A minibinder for a Sporomusaceae GntR-type protein

A methionine on one of the target's helices sits at the heart of this site, surrounded by side chains from helices 1 and 3 of the starting binder. Beside it runs a hydrophobic patch edged with glutamates. The target is an HTH gntR-type domain-containing protein from Sporomusaceae, and the binder is a 75-residue minibinder.

Target sequence: MLEKIERIKLSEEILRRLKEMIKSGKFGYGDKLPVEKRIAEIFGVSRTTVREALAVLEAEGWVTTKHGGGTYVKRVHGHDPIEPLTVMLGGNDTAILELMELRRILEGEVAMLAASRATDDDIVALHQVFRDMSQDIALGKDTASSDFAFHYRVARAAKNNTILSVISSLHELYYQVVHTNRWHWSKPKDYDRILSEHGAILHAIEKRQAAAAKKQMGIHLESTYHMIEEVLLKQGDAERQDQ

Starting binder: DDDDSSDARLILLVLAVLKQYMKDPNDPEIREVVRELIERVKKIKNKRIRNMVIKLMAKALKYVGDPELLEELRS

Folding the sequences together gives this model.
């Protein structure tokens, strides 16, 4: 009884610390967490305590376990009781377009910084996400997860924790809206444009072309804005036809 | 071009400060930074961007319950 209570308290503390590391960007989208043994060594706790913390982390949607083992970060996602940007940007039908306008303004500058500051490892990670996106398209899968990962990696490559915090909050709200509305983000007719737009951003960052990275991100997010407008118009028409 | 970059950086700062303010609304140093940002936001030349940022600030100030700063924002 006493030993179990102590293990539960330790497990909750490990959970809190892992969440902080994910939120701070120490572990980003798609990153593999250290194995249970290594986590146990780092925190000075039993592997059972770590396993319990990871089970909660997965149940809350922070990570996923793949076949063959390994625990991977799903998204930068906070389950904090109050997310300030949700307050500022949530709560109405047109909030998504305002959010997209904000992304258009900010993420051009983020791409500029990424072009100037990305490490070789950042560029490798961006290429991997781009390959994942290409594979999703080839398999007929929706590209929402790889789109999220791509923009997260651009923000991470900007090498500014305040920017990453703000941009991650915008992305979480954006993709929460997409998920809640069950929007299908990419259609077969859009696949070539999606790959071309993301490829152009990646190329500009890889070549250290800051102005081009800003321009290409702007083009991409304007294209996304218009796709959202189209989806909202179709939803409005469908609702009126039911009445 | 330089105006676009300046506006984007101001907006990033506003969002970062508002996140902190909403978590600790009684910190007078953060509140004074919010007041200073209100004045800078009013000077944004692009009307669409200015109105968008003012709307975001108003929602944060209303949530926190700061009618004095909300009145300053709207004046």
């Amino acid at each position: 009884m006493l030993e179990k209570i102590e293990r539960i308290k330790l497990s909750e503390e490990i959970l809190r610390r892992l969440k902080e590391m994910i939120k701070s960007g120490k572990f980003g989208y798609g990153d593999k967490l250290p194995v249970e043994k290594r986590i146990a060594e780092i925190f000075g706790v039993s592997r059972t305590t770590v396993r319990e913390a990871l089970a909660v982390l997965e149940a809350e949607g922070w990570v996923t376990t793949k076949h063959g083992g390994g625990t991977y970060v799903k998204r930068v996602h906070g389950h904090d009781p109050i997310e300030p940007l949700t307050v500022m940007l949530g709560g109405n039908d047109t909030a998504i377009l305002e959010l997209m306008e904000l992304r258009r303004i900010l993420e051009g500058e983020v791409a500029m910084l990424a072009a100037s500051r990305a490490t070789d490892d950042d560029i490798v990670a961006l290429h991997q996400v781009f390959r994942d996106m290409s594979q999703d398209i080839a398999l007929g899968k929706d590209t929402a997860s790889s789109d999220f990962a791509f923009h997260y990696r651009v923000a991470r490559a900007a090498k500014n924790n305040t920017i990453l915090s703000v941009i991650s909050s915008l992305h979480e709200l954006y993709y929460q809206v997409v998920h809640t509305n069950r929007w299908h983000w990419s259609k077969p007719k859009d696949y070539d444009r999606i790959l071309s737009e993301h490829g152009a951003i990646l190329h500009a960052i890889e070549k250290r072309q800051a102005a081009a990275a800003k321009k290409q991100m702007g083009i991409h997010l304007e294209s996304t804005y218009h796709m959202i407008e189209e989806v909202l118009l179709k939803q409005g028409d469908a609702e009126r036809q039911d009445q | 071009d330089d105006d676009d970059s300046s506006d984007a950086r101001l907006i990033l700062l506003v969002l970062a400060v508002l996140k902190q303010y909403m978590k600790d609304p009684n910190d007078p140093e953060i509140r004074e930074v919010v007041r200073e940002l209100i004045e800078r936001v009013k000077k944004i030349k692009n009307k669409r961007i200015r109105n968008m940022v003012i709307k975001l600030m108003a929602k944060a100030l209303k949530y926190v319950g700061d009618p004095e700063l909300l009145e300053e924002l709207r004046s």

All structures and binding outcomes here are model predictions, and experiments might show otherwise. Each trial edits the baseline, meaning the best design so far, and is compared with it. Edited residues always belong to the binder, and the residues they contact, such as that methionine, Met88, belong to the target.

1. The edits are Asp4 to Glu, Ile11 to Lys, Lys23 to Arg and Ala60 to Leu. Ile11 rests on target Leu106 and Ala60 on Met88, while Asp4 grazes Glu109 and Lys214, and Lys23 grazes Pro84. The set is expected to weaken binding greatly and is dropped. No reliable bound arrangement emerges. A charge against Leu106 or crowding at Met88 could be responsible, but neither is tested alone.

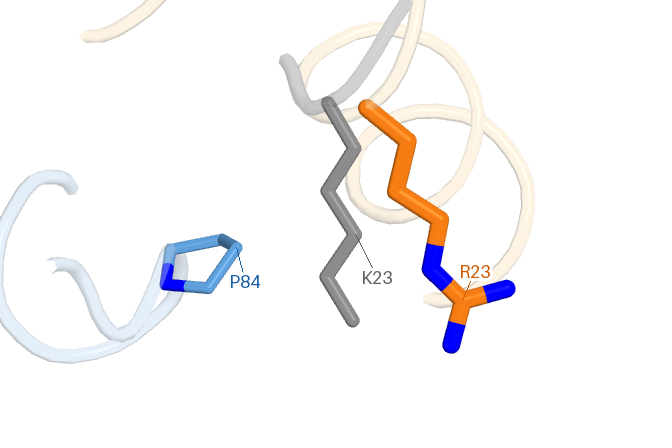
Lys23 to Arg near target Pro84, overlaid on the baseline pose, with the old side chain gray, the new one orange and target residues blue. Dashes in these pictures mark polar contacts in a single prediction; some don't hold up in repeat predictions, and the text doesn't count them.

2. The single edit is Lys59 to Arg, in helix 3, where the lysine lies against target Met88. Taken alone, this variant may well bind more tightly than the baseline, the model suggests, and it becomes the new baseline. Arg59 keeps that contact, hydrogen-bonds to the Met88 backbone, touches Gly90 and forms a salt bridge with Glu98. Its broad guanidinium group probably helps by engaging backbone and carboxylate at once.

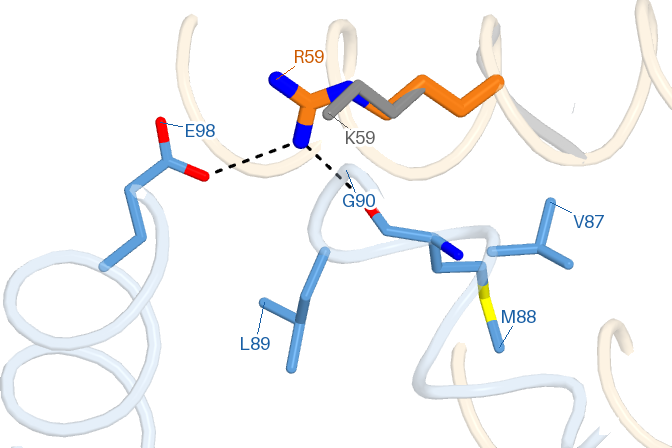
Lys59 to Arg, overlaid on the variant's pose, with target Met88, Gly90 and Glu98.

3. This trial pairs Arg9 to Met with Tyr63 to His. Arg9 forms a salt bridge with target Glu109, while Tyr63 leans on Ile82 and Val87 and shares a backbone hydrogen bond with Tyr29. Put simply, the edited binder is predicted to stick about as before, and the baseline stays. Met9 only brushes Glu109, and His63 retains just Val87, which suggests that the lost contacts contribute little.

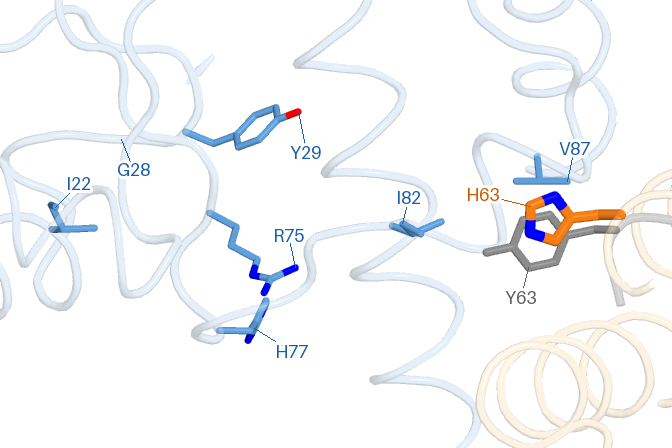
Tyr63 to His, with target Tyr29, Ile82 and Val87.

4. The edits are Ala8 to Pro, Ile11 to Phe, Asn26 to Gln and Tyr63 to Ile. Ala8 sits against target Ile105 and Glu109, Ile11 against Leu106, and Tyr63 against Tyr29, Ile82 and Val87. Asn26, in a loop, skims Arg75. With these edits, the modelled complex seems more loosely bound, so none is kept. Phe11 spreads over Leu102, Ile105 and Leu106, but Pro8 loses Ile105, Ile63 holds only Val87 and Gln26 finds no lasting partner. Proline may disturb helix 1, or the phenyl ring may fit poorly.

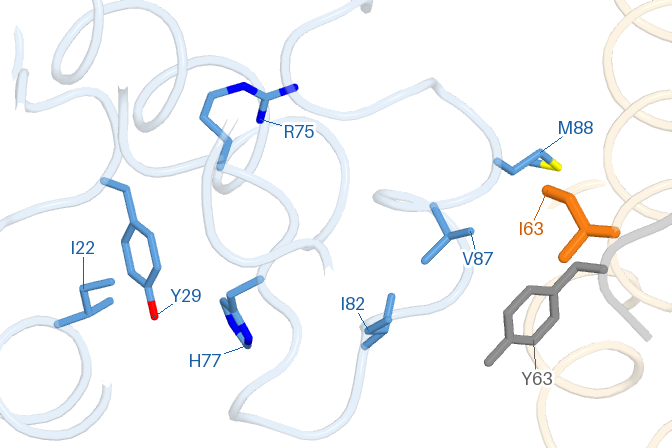
Tyr63 to Ile, with target Tyr29, Ile82 and Val87.

5. Ser5 to Thr comes with Lys19 to Met, both in helix 1. Ser5 hydrogen-bonds to target Glu109, and Lys19 lies on Pro84 while hydrogen-bonding to Ser169. If both are introduced, the computed verdict is essentially no change, and the baseline stands. Both hydrogen bonds disappear, but Met19 still covers Pro84. The nonpolar stem of Lys19 may matter more than its charged tip.

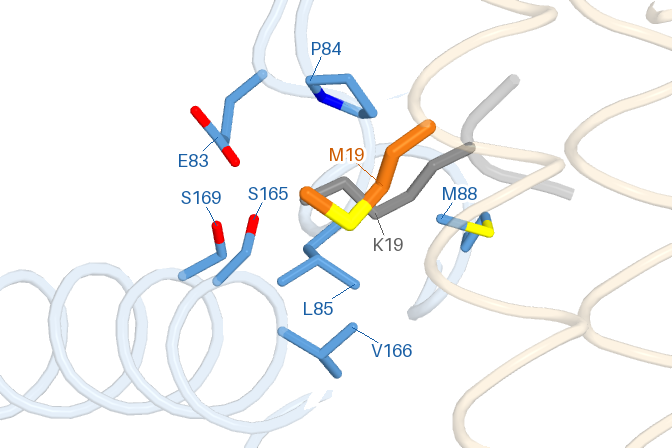
Lys19 to Met, with target Glu83, Pro84 and Ser169.

6. The edits are Ala8 to Leu, Lys19 to Arg, Tyr63 to His and Gly65 to Pro. Ala8 meets target Ile105 and Glu109, Lys19 meets Pro84 and Ser169, and Tyr63 meets Ile82, Val87 and Tyr29, which the loop residue Gly65 also grazes. The prediction flags a possible large affinity loss, and the set is discarded. The binder cannot be placed with confidence. Since His63 is tolerated in trial 3, suspicion falls on added bulk at position 8 or 19, or on proline stiffening the loop.

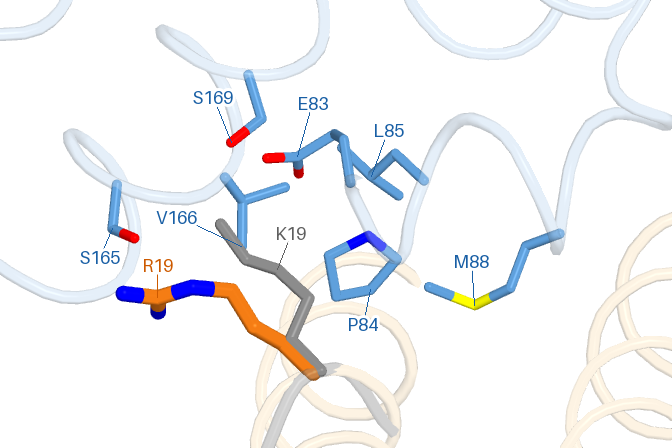
Lys19 to Arg, overlaid on the baseline pose, with target Glu83, Pro84 and Ser169.

7. This trial combines Lys19 to Leu, Lys23 to Ala, Arg59 to Ile and Tyr63 to Lys. Both lysines lie by target Pro84, Arg59 links Met88, Gly90 and Glu98, and Tyr63 contacts Tyr29, Ile82 and Val87. The combination is expected to weaken binding sharply and is not kept. Leu19 touches Pro84 and Leu85, Ala23 has no stable contact, Ile59 keeps only Met88 and Lys63 only Val87. Binder Arg9 and Met52 also lose contacts. Removing the polar links gained in trial 2 is a plausible contributor.

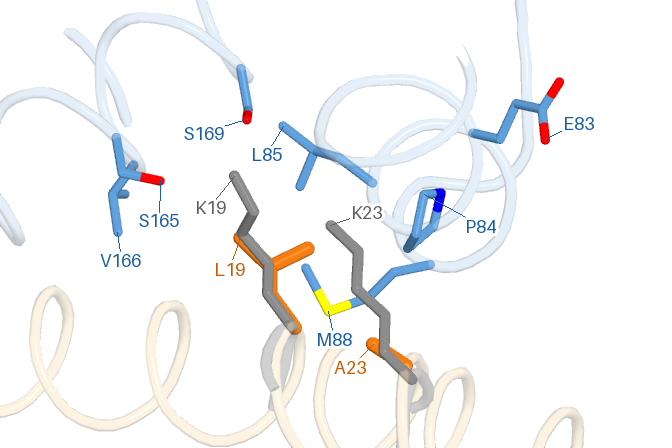
Lys19 to Leu and Lys23 to Ala, with target Pro84, Leu85 and Ser169.

8. The edits are Ser5 to Phe, Leu15 to Asn, Arg48 to His and Leu56 to Ile. Leu15 presses on target Met88 and Val166, and Leu56 on Met88, Leu89 and Leu102. Ser5 hydrogen-bonds to Glu109, and Arg48 just reaches Glu101. As modelled, this variant may well bind far less tightly than the baseline, which stays. Its placement is too uncertain to show contacts. A polar asparagine in the hydrophobic centre is a reasonable suspect, though the other edits may share the blame.

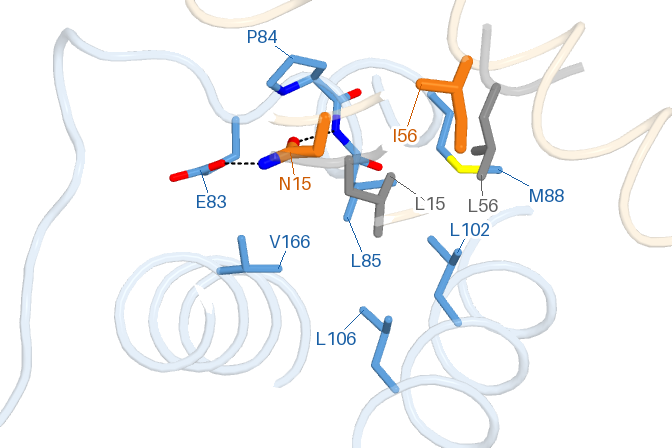
Leu15 to Asn and Leu56 to Ile, with target Met88, Leu102 and Val166.

9. The edits are Ile11 to Gln, Met52 to Ile, Leu56 to Ile and Ala60 to Val. Ile11 touches target Leu106, Met52 spans Glu101, Leu102 and Ile105, and Leu56 and Ala60 flank Met88. Put simply, these edits are predicted to make the binder stick much less tightly, and they are dropped. No dependable pose results. Glutamine makes a hydrophobic contact polar, and the beta-branched replacements may fit badly along helix 3.

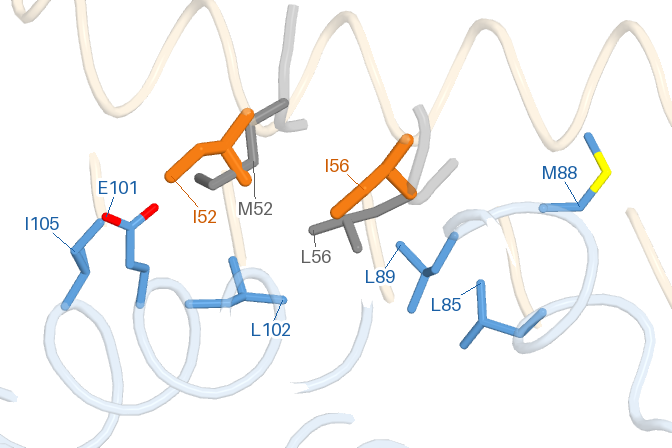
Leu56 to Ile and Met52 to Ile, with target Met88, Leu89, Leu102 and Ile105.

10. This trial makes Ser5 to Lys, Lys19 to Val, Lys23 to Trp and Pro25 to Asp. Ser5 bonds to target Glu109, Lys19 contacts Pro84 and Ser169, Lys23 skims Val76 and Pro84, and the loop residue Pro25 rests on Arg75. With these edits, the computed complex seems far more loosely bound, and the baseline is unchanged. Without a trustworthy pose, contacts cannot explain the loss.

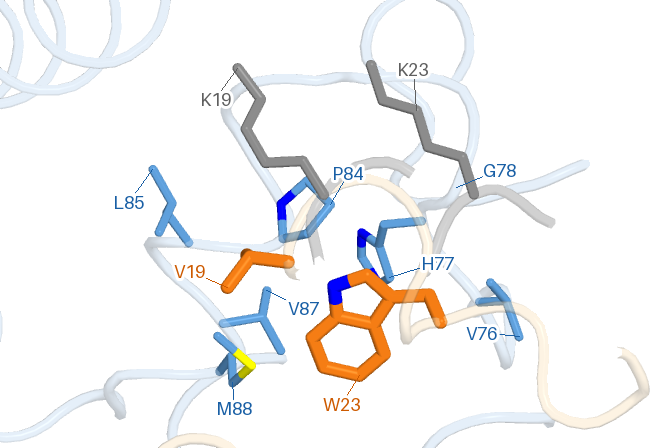
Lys19 to Val and Lys23 to Trp, with target Val76, Pro84 and Leu85.

11. Met52 to Gly is paired with Arg59 to His, both in helix 3. Met52 covers target Glu101, Leu102 and Ile105, and Arg59 engages Met88, Gly90 and Glu98. If the pair is introduced, the predicted verdict is severe impairment, so it is set aside. The model finds no convincing placement. Glycine removes a side chain and tends to loosen helices, while histidine is shorter than arginine and mostly uncharged, so either could contribute.

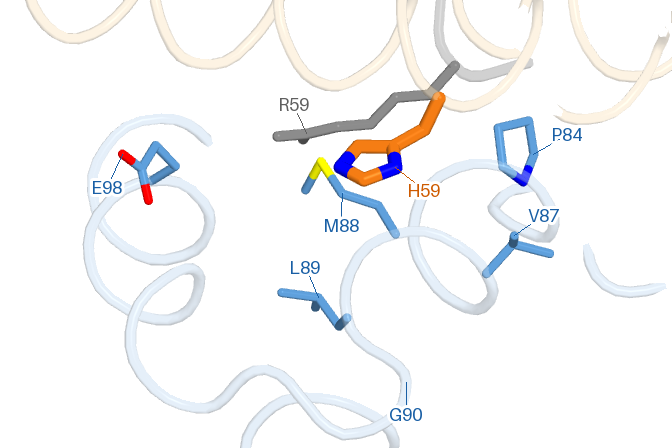
Arg59 to His, with target Met88, Gly90 and Glu98.

12. The edits are Leu12 to Asp and Lys23 to Arg, in helix 1. Leu12 nestles among target Leu106, Ile163 and Val166, while Lys23 brushes Val76 and Pro84. The prediction flags a possible large affinity loss, and neither edit is kept. The binder adopts a different pose. Asp12 pairs with target Lys9 and hydrogen-bonds to Ser165 and Ser169, and Arg23 forms salt bridges with target Glu12 and Glu83. The hydrophobic patch probably cannot accommodate a carboxylate, and the new polar contacts do not appear to compensate.

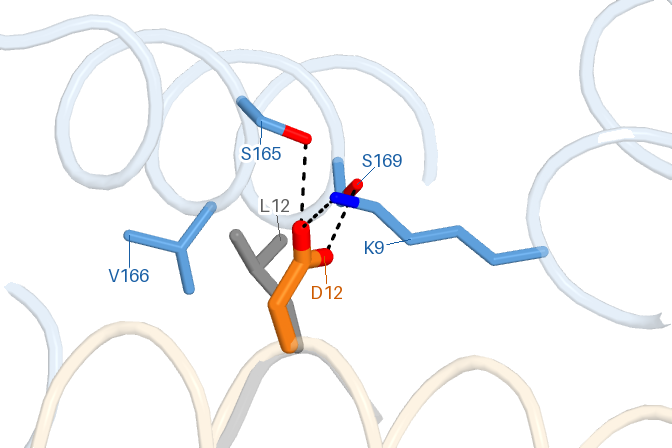
Leu12 to Asp, overlaid on the variant's pose, with target Lys9, Ser165, Val166 and Ser169.

13. The edits are Met22 to Ile, Lys23 to Leu, Met52 to Leu and Lys62 to Arg. Met22 covers target Pro84, Val87 and Met88, and Met52 covers Glu101, Leu102 and Ile105. Lys23 grazes Val76 and Pro84, and Lys62 grazes Gly25 and Gly28. The set is expected to improve binding and becomes the baseline. Ile22 keeps the same partners, Leu23 settles onto Pro84, and Leu52 trades Ile105 for Glu98. Arg62 makes no lasting contact, and binder Arg59 leaves Gly90. Better nonpolar cover of Pro84 and side chains less flexible than methionine may both help, but no edit can be credited alone.

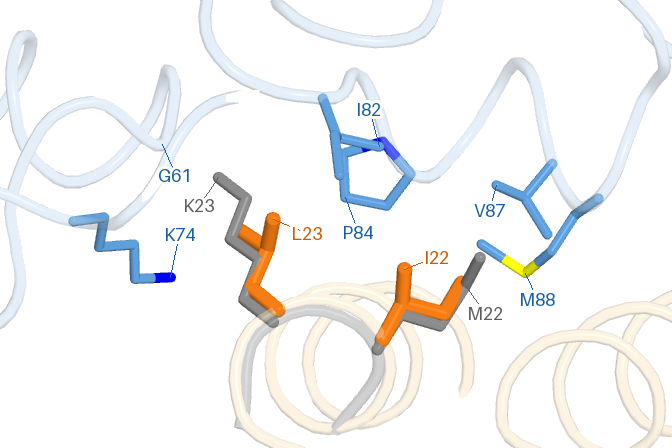
Met22 to Ile and Lys23 to Leu, overlaid on the variant's pose, with target Pro84, Val87 and Met88.

14. Ile11 to Val comes with Lys55 to Arg. Ile11 touches target Leu106, and Lys55, in helix 3, forms a salt bridge with Glu98. By prediction, this variant may well bind more tightly than the baseline, and it is carried forward. Val11 contacts both Ile105 and Leu106, and Arg55 keeps the salt bridge. Binder Leu12 loses Leu106, and binder Ala60 loses Met88. Valine may seat helix 1 better, or arginine may pair better with Glu98; the contacts do not settle which.

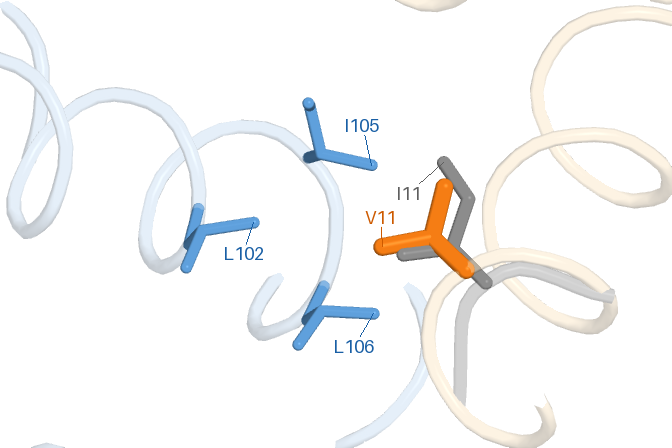
Ile11 to Val, with target Leu102, Ile105 and Leu106.

15. The edits are Arg9 to Tyr and Val11 to Phe. Arg9 now only brushes target Glu109, and Val11 sits on Ile105 and Leu106. Put simply, the pair is predicted to make the binder stick less tightly, and it is dropped. Tyr9 lies against Glu109 and Leu113, and Phe11 adds Leu102. Binder Leu12 and Ala60 regain their lost contacts, but binder Ala8 loses Ile105. As in trial 4, a ring at position 11 accompanies broader contact and a poorer outcome, perhaps through crowding, though it is never tested alone.

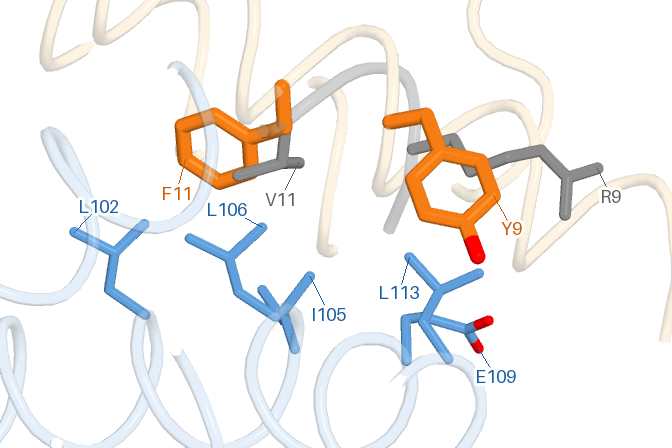
Val11 to Phe and Arg9 to Tyr, with target Leu102, Ile105, Leu106, Glu109 and Leu113.

The best design overall is that of trial 14, with a confidently modelled interface and much better predicted binding than the start. It carries Ile11 to Val, Met22 to Ile, Lys23 to Leu, Met52 to Leu, Lys55 to Arg, Lys59 to Arg and Lys62 to Arg.

Final binder: DDDDSSDARLVLLVLAVLKQYILDPNDPEIREVVRELIERVKKIKNKRIRNLVIRLMARALRYVGDPELLEELRS

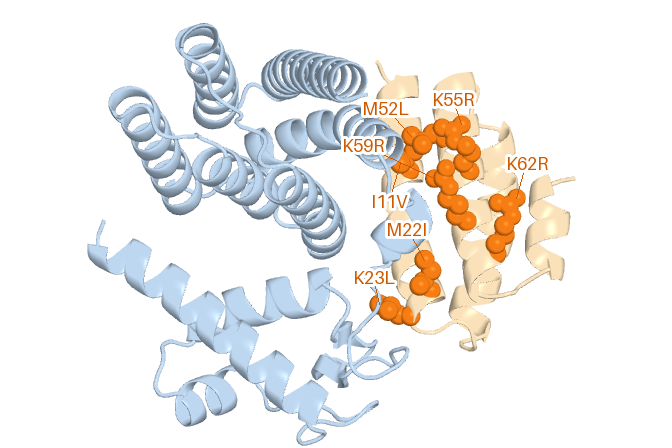
The whole final complex, with the target pale blue, the binder pale orange and side chains that differ from the start as orange spheres.

Against this target, the predictions favor an aliphatic binding face with positive charge at its edge. Binder Leu15, Leu18, Ile22 and Leu56 enclose target Met88, while Leu23 and Lys19 cover target Pro84. Binder Ala8, Val11, Leu12, Ile49 and Leu52 meet the target patch formed by Leu102, Ile105, Leu106, Ile163 and Val166. Arginines at binder positions 48, 55 and 59 pair with target Glu101 and Glu98. Arg59, which also holds the Met88 backbone, has the clearest support, since its edit is tested alone.

Binder positions 5, 9, 19 and 63 appear to tolerate some substitutions. On the evidence of combined edits, the predictions disfavor polar or charged side chains at 11, 12 and 15, extra bulk at 8, 11 and 60, isoleucine at 56, proline or glycine within the contact helices, and replacing Arg59.